Swapping side chains on a nanobody against homoserine dehydrogenase

The target was homoserine dehydrogenase from Pseudomonadota, an enzyme of amino acid biosynthesis, or possibly just one domain of it. The site on it combined helices with neighbouring loops.

Target sequence: MEQQNIAIIGLGRVGAVFLERLLQLDKHGINIVCVAELKETSGRLLAQDNEVKIVDLAEMITISNEIEIIFDFTGDDKTRKTLRDKLALVNNHYTIVAPENIAKIIWAVMGNQIPFPDFHNEKGY

Starting nanobody: QVQLVETGGGLVQPGGSLRLSCTASGFIFSLNSMTWYRQAPGKQRELVAVIFAIRGRSNYTDSVRGRFTISRDNTKNMVYLQMNSLKPEDTAVYYCNVMGSDSWGQGTQVTVSS

Structure prediction before any mutation:
């Protein structure tokens, strides 16, 4: 089956809702390869409850050739820089890192009626 | 506008029980997961429990697993927290929220003391 392979870093407020909406979608061509979250957030608990693979950043890079898009919802510039640097070190030029400004667009499209939270002050990874 | 009203807090002895209630509005309740958090004096707000919109399953942090039960009533836009075997360490202001939101209600005080 054709699938769009993605990963999510940061399952705080924004990442948790994004994961939930993907899990609620009927049989779309989206495959969640893995997620990363260091803290016991509601999003991490959601991933566990749905048997979504939870990895650290190093493991995500190891399997990054299987991932088309990494959604970075951490709100942390250091995490984004680390991702780009590590992808470059393994010569991966095709995996897209979608930064936090994409999160605002996704939030709007999801139609949550919940205001976009300030995730810059909360570190999920 | 997300609005959350927590009730049911009080003073209880160790080993006792309390049931918290939360009335929620300003969003589509049935499509969203609901959470309980707590904040003890001098500490950061911490997650306690979540009840997911998908499949209605619940999950808990390790500190309360087996003692607390989260539940919801989509017809009344309410979420509940049944708290059993209460310990002094559970003393905190308890807040409900909708997953993804950084808007908070006033919370309800739970005090566990002998």
């Amino acid at each position: 089956m054709e699938q769009q392979n993605i990963a999510i870093i940061g399952l705080g407020r924004v990442g948790a809702v994004f994961l939930e909406r993907l899990l609620q979608l009927d049989k779309h061509g989206i495959n969640i390869v893995c997620v990363a979250e260091l803290k016991e957030t509601s999003g991490r608990l959601l991933a566990q409850d749905n048997e979504v693979k939870i990895v650290d950043l190093a493991e995500m890079i190891t399997i990054s050739n299987e991932i088309e898009i990494i959604f970075d919802f951490t709100g942390d510039d250091k995490t984004r820089k680390t991702l780009r640097d590590k992808l470059a070190l393994v010569n991966n030029h095709y995996t897209i890192v979608a930064p936090e400004n994409i999160a605002k667009i996704i939030w709007a499209v999801m139609g949550n009626q919940i205001p976009f939270p300030d995730f810059h002050n909360e570190k999920g990874y | 506008q997300v609005q959350l009203v927590e009730t049911g807090g009080g003073l209880v002895q160790p080993g006792g029980s309390l049931r918290l209630s939360c009335t929620a509005s300003g969003f589509i309740f049935s499509l969203n997961s609901m959470t309980w958090y707590r904040q003890a004096p001098g500490k950061q707000r911490e997650l306690v429990a979540v009840i997911f919109a998908i499949r209605g399953r619940s999950n808990y942090t390790d500190s309360v697993r087996g003692r607390f039960t989260i539940s919801r009533d989509n017809t009344k836009n309410m979420v509940y927290l049944q708290m059993n075997s209460l310990k002094p360490e559970d003393t905190a202001v308890y807040y409900c929220n909708v997953m993804g939101s950084d808007s908070w209600g006033q919370g309800t005080q739970v005090t566990v003391s002998s």

The structures and binding outcomes here are computational estimates, and none was measured. Residues are numbered sequentially along each chain, without an antibody numbering scheme. At each step, a script made swaps in the best design so far, called the template.

The first step paired p.Ile28Thr/p.Asn32Tyr in the binder's CDR1 loop, where Ile28 rested against target Gln113 and Asn32 hydrogen-bonded to target Arg21. Binding rose, per the model, and the pair entered the template. Thr28 hydrogen-bonded to Gln113 through both backbone and side chain, while Tyr32 bonded to the Gln113 backbone and lay against target Gln113 and Ile114. Framework Asp62 also gained a backbone hydrogen bond to target Glu40. Both new hydroxyls plausibly suited the polar groups of the target loop, though this step could not divide the credit.

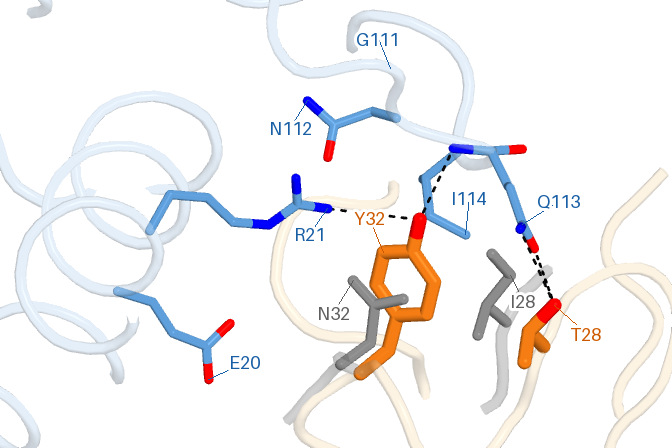
The p.Ile28Thr/p.Asn32Tyr pair near target Arg21, Gln113 and Ile114, with old side chains gray, new ones orange and target residues blue. Here and below, any dashes link polar atoms that lie close in one sampled model; the description keeps to bonds found in a majority of the models.

Next came p.Ser33Ile/p.Ala53Met. Ser33 in CDR1 hydrogen-bonded to Glu20 on a target helix, and Ala53 in CDR2 grazed target Glu20 and Gln24. Predicted affinity went sharply down. Both new side chains pressed against Glu20, but the serine's hydrogen bond vanished, as did one from binder Arg55 to target Asn50. Surrounding a carboxylate with greasy groups may have been costly, but neither swap could be blamed alone.

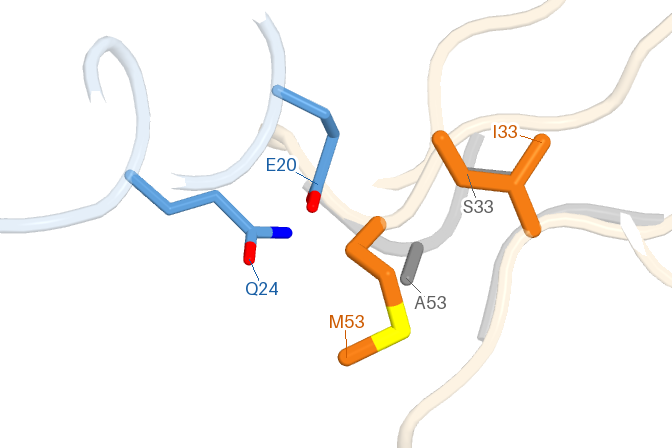
The p.Ser33Ile/p.Ala53Met pair with target Glu20 and Gln24.

The swap p.Phe52Val replaced a CDR2 ring that lay across Leu45, Leu46 and Asp49 on a target helix. Against the template, the predicted outcome was a large loss. Valine only brushed Leu46, and binder Ile54 lost contact with target Leu23. It was probably too short to cover this largely hydrophobic patch.

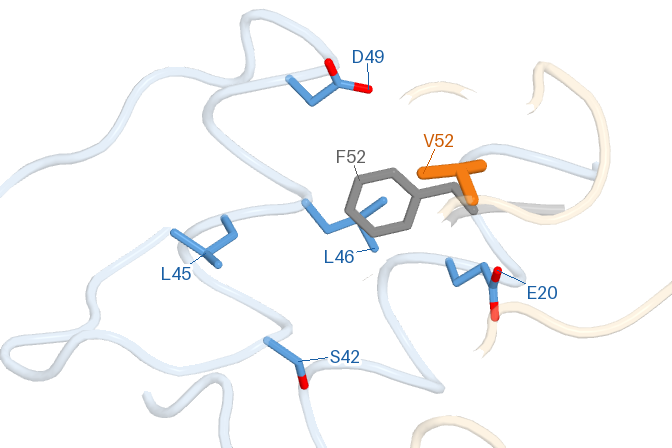
The p.Phe52Val swap with target Leu45, Leu46 and Asp49.

With p.Ser33Lys, a positive charge replaced the hydroxyl bonded to target Glu20. Binding dropped steeply in the model. The complex could not be placed reliably, so no contacts explain the result. Lysine can pair with glutamate, but there may have been no room for it.

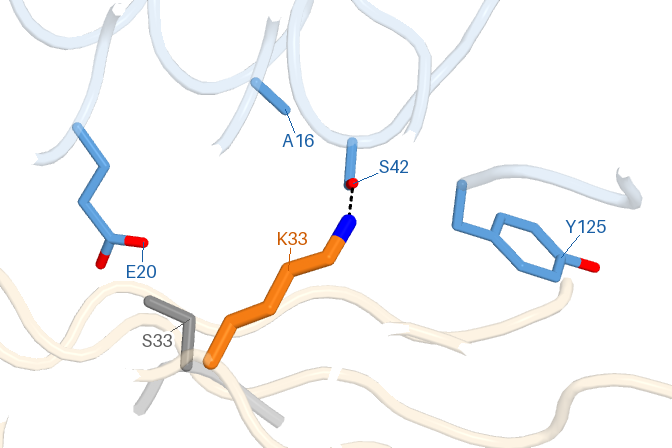
The p.Ser33Lys swap with target Ala16, Glu20 and Ser42.

In CDR2, p.Asn59Ile changed a residue that touched target Leu45 and hydrogen-bonded to its backbone. The affinity prediction pointed far downward. Isoleucine contacted target Leu45 and Asp49 without that bond, and contacts from binder Leu47, Val50 and Thr61 to target Thr41, Leu45 and Glu40, respectively, disappeared. The amide may have helped seat this whole side of the nanobody.

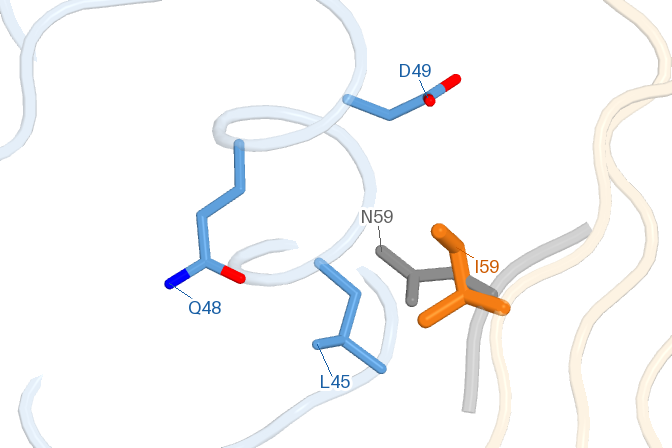
The p.Asn59Ile swap with target Leu45, Gln48 and Asp49.

Next door, p.Ser58Gly removed a side chain from a position that only skimmed target Asp49. The computed outcome was a gain over the template, and Gly58 was carried forward. Glycine had no lasting target contact, so the contacts do not explain the gain. Its backbone freedom may have let CDR2 settle more comfortably.

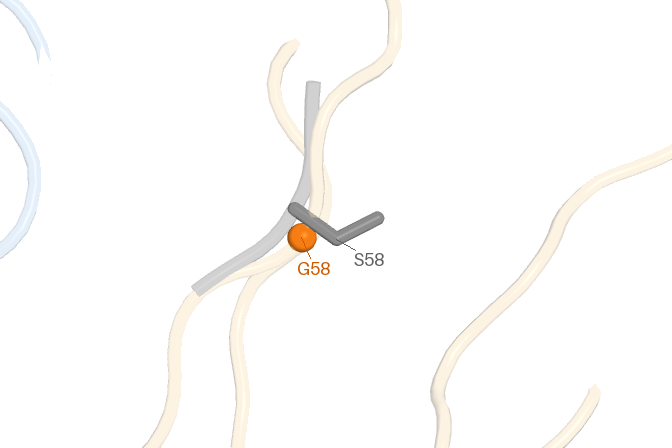
The p.Ser58Gly swap, with no target residue near enough to draw.

In CDR3, p.Asp102Leu replaced an aspartate that sat against target Arg13 and Pro117 and hydrogen-bonded to the backbone of target Asp118. Modelled binding fell. Leucine touched the same residues but lost the hydrogen bond, suggesting that nonpolar contact was a poor substitute among these charged loops.

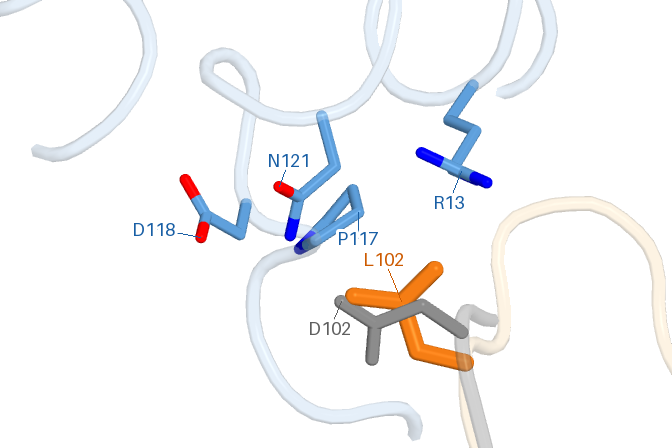
The p.Asp102Leu swap with target Arg13, Pro117 and Asp118.

The swap p.Tyr32Arg exchanged the ring that lay against target Gln113 and Ile114 and bonded to the Gln113 backbone. Predicted affinity moved down. Arginine kept only the Ile114 contact, while binder Thr28 lost its bonds to Gln113 and binder Phe27 parted from Ile114. A flexible, charged chain apparently supported the surrounding CDR1 contacts less well.

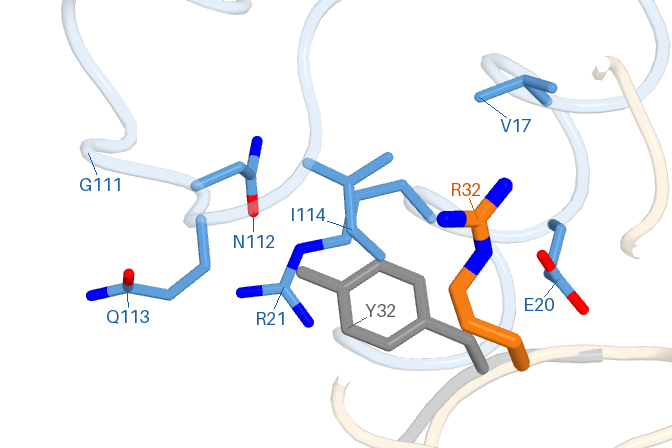
The p.Tyr32Arg swap with target Arg21, Gln113 and Ile114.

Then p.Tyr32Asn put the starting residue back in place of that tyrosine on the target's Gln113 loop. Relative to the template, this was a predicted loss. Asparagine bonded to target Arg21 again, and binder Leu31 and Ser33 gained backbone hydrogen bonds, but position 32 left the loop and binder Phe27 lost target Ile114. Because Thr28 stayed in place, this showed that tyrosine made its own contribution in the model.

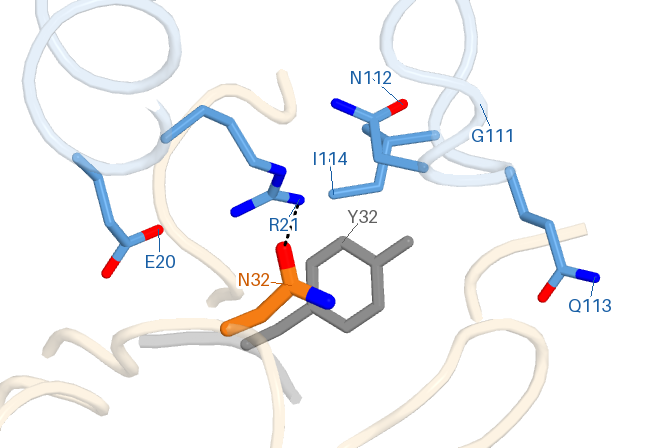
The p.Tyr32Asn swap with target Arg21, Gln113 and Ile114.

With p.Ser33Asn, an amide replaced the hydroxyl bonded to target Glu20. Binding fell a long way, according to the model. Asparagine still hydrogen-bonded to Glu20 and also pressed against it, so the contacts offer no clear explanation. The position may simply have been too tight for a larger residue.

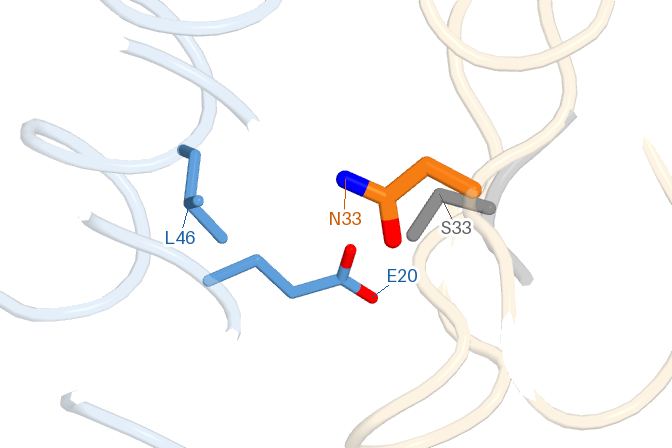
The p.Ser33Asn swap with target Glu20 and Leu46.

The swap p.Tyr32Phe removed just the hydroxyl from the residue bonded to the backbone of target Gln113. The affinity estimate went down. The ring still lay against target Gln113 and Ile114, but the hydrogen bond was gone, which suggests that this bond was part of tyrosine's advantage.

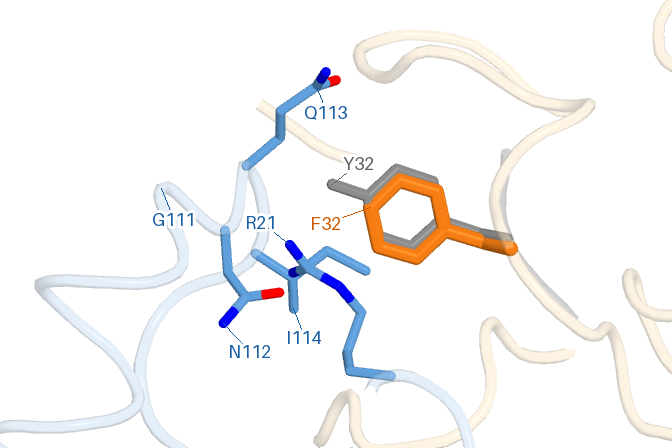
The p.Tyr32Phe swap with target Gln113 and Ile114.

Next, p.Ser33Asp put a carboxylate where serine bonded to target Glu20. The modelled result was a large loss against the template. Aspartate sat against Glu20, and binder Met99 lost its contacts with target Glu20 and Ser42. Repulsion between the negative charges probably added to the cost of extra size.

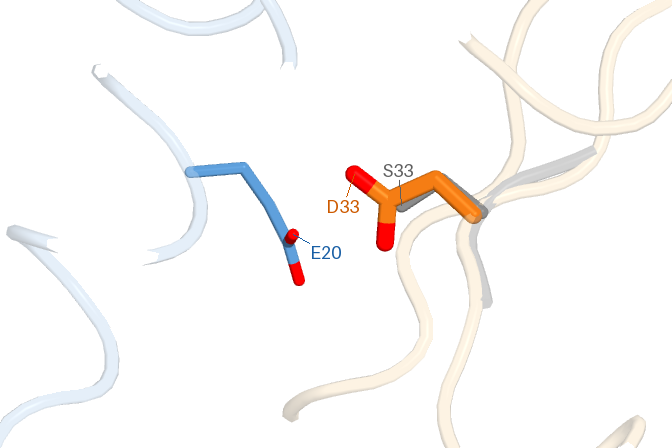
The p.Ser33Asp swap with target Glu20.

The pair p.Ser33His/p.Asp102Arg changed the hydrogen-bond partners of target Glu20 and the target Asp118 backbone. Binding dropped sharply, per the model. Histidine still bonded to Glu20 and arginine formed a salt bridge with Asp118, but binder Met99 lost target Ala16 and Ser42, and binder Leu47 lost target Leu45. Crowding at position 33 would fit the earlier steps, although arginine's share remained unknown.

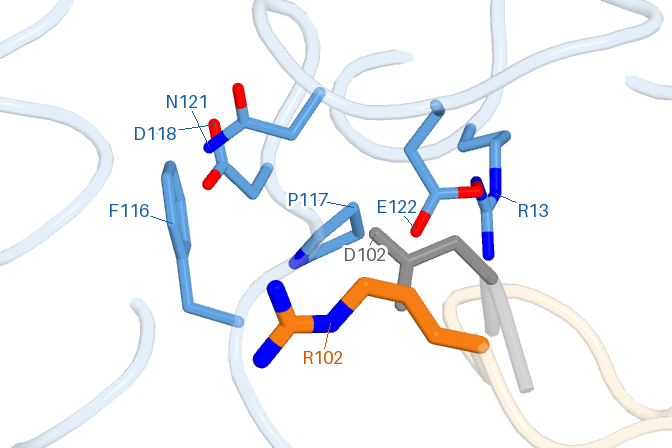
The p.Asp102Arg swap with target Arg13, Pro117 and Asp118.

In CDR1, p.Leu31Phe enlarged a residue in glancing contact with target Gln24. Predicted affinity was roughly flat, and the template kept leucine. Phenylalanine also only grazed Gln24, so its added surface probably went unused.

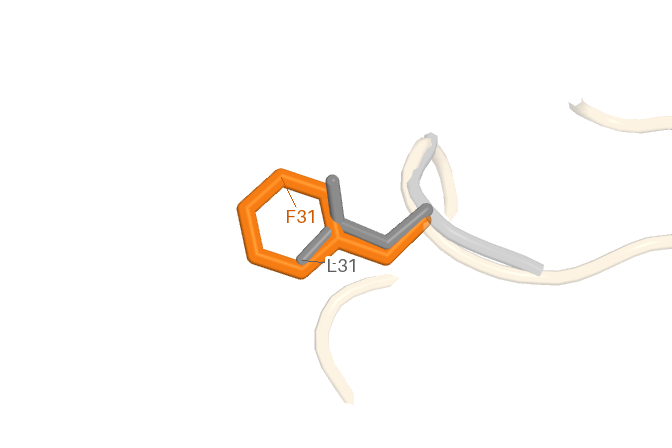
The p.Leu31Phe swap, with no target residue near enough to draw.

The swap p.Ala53Ile extended the CDR2 alanine that lightly touched target Glu20 and Gln24. Compared with the template, the predicted outcome was a gain, and Ile53 was kept. It nestled against both residues, and binder Ile54 also reached Glu20. Binder Asn59 moved its hydrogen bond from the target Leu45 backbone to target Asp49, while binder Arg57 lost its salt bridge to Asp49 and binder Leu47 left Leu45. Filling space along the helix apparently outweighed those losses.

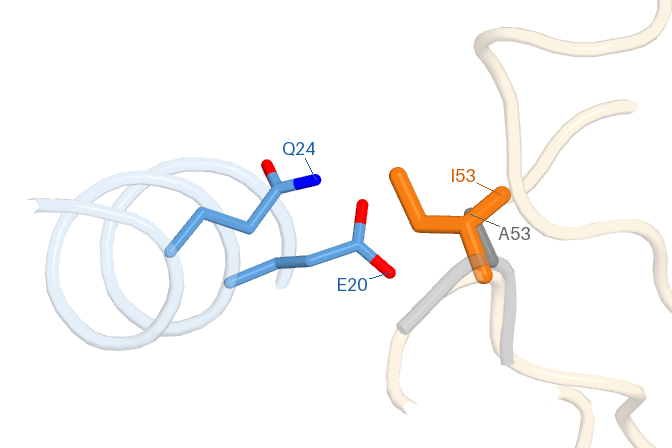
The p.Ala53Ile swap with target Glu20 and Gln24.

In CDR3, p.Val98Ile added a carbon to a side chain resting on target Ile114. Binding held about steady in the model, so valine stayed. Isoleucine kept that contact and binder Arg55 gained a bond to the target Asp49 backbone, but binder Phe27 and Tyr32 lost touch with Ile114. These changes may have cancelled out.

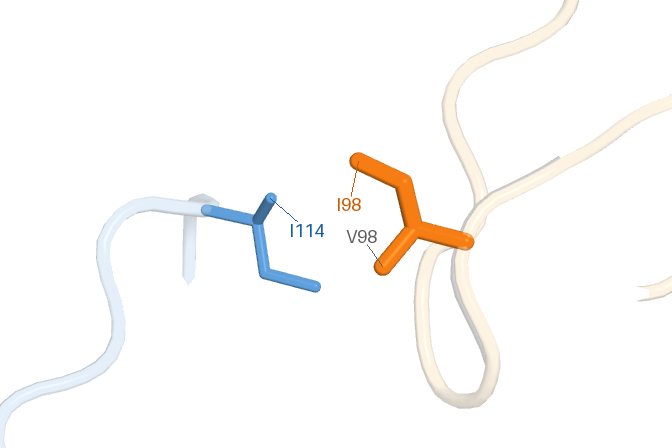
The p.Val98Ile swap with target Ile114.

The best design overall carried p.Ile28Thr/p.Asn32Tyr/p.Ala53Ile/p.Ser58Gly. It was predicted to bind far better than the starting nanobody, with a confidently modelled interface.

Final nanobody: QVQLVETGGGLVQPGGSLRLSCTASGFTFSLYSMTWYRQAPGKQRELVAVIFIIRGRGNYTDSVRGRFTISRDNTKNMVYLQMNSLKPEDTAVYYCNVMGSDSWGQGTQVTVSS

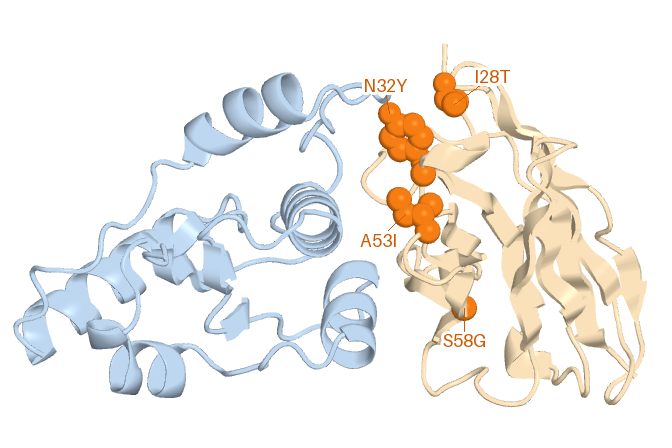
The whole final complex, with the target pale blue, the binder pale orange and side chains that differ from the start as orange spheres.

The predictions favor a binder that holds both the target's helices and its Gln113 loop. At the loop, they favor tyrosine at binder position 32, offering a ring and a hydroxyl, over arginine, asparagine or phenylalanine. Thr28 bonded alongside it but was never tested alone. On the helices, they favor a broad ring at binder position 52 over target Leu45 and Leu46, isoleucine at 53 against target Glu20 and Gln24, and a small serine at 33 to bond with Glu20. Hydrogen-bonding side chains are preferred at binder positions 59 and 102, as is glycine at 58, while modest enlargement at 31 or 98 made little difference.

The changes to avoid, by these predictions, are shrinking the binder's Phe52, making Asn59 or Asp102 hydrophobic, and above all enlarging Ser33. Every design with a bigger residue there was predicted to bind far worse, even when the hydrogen bond survived.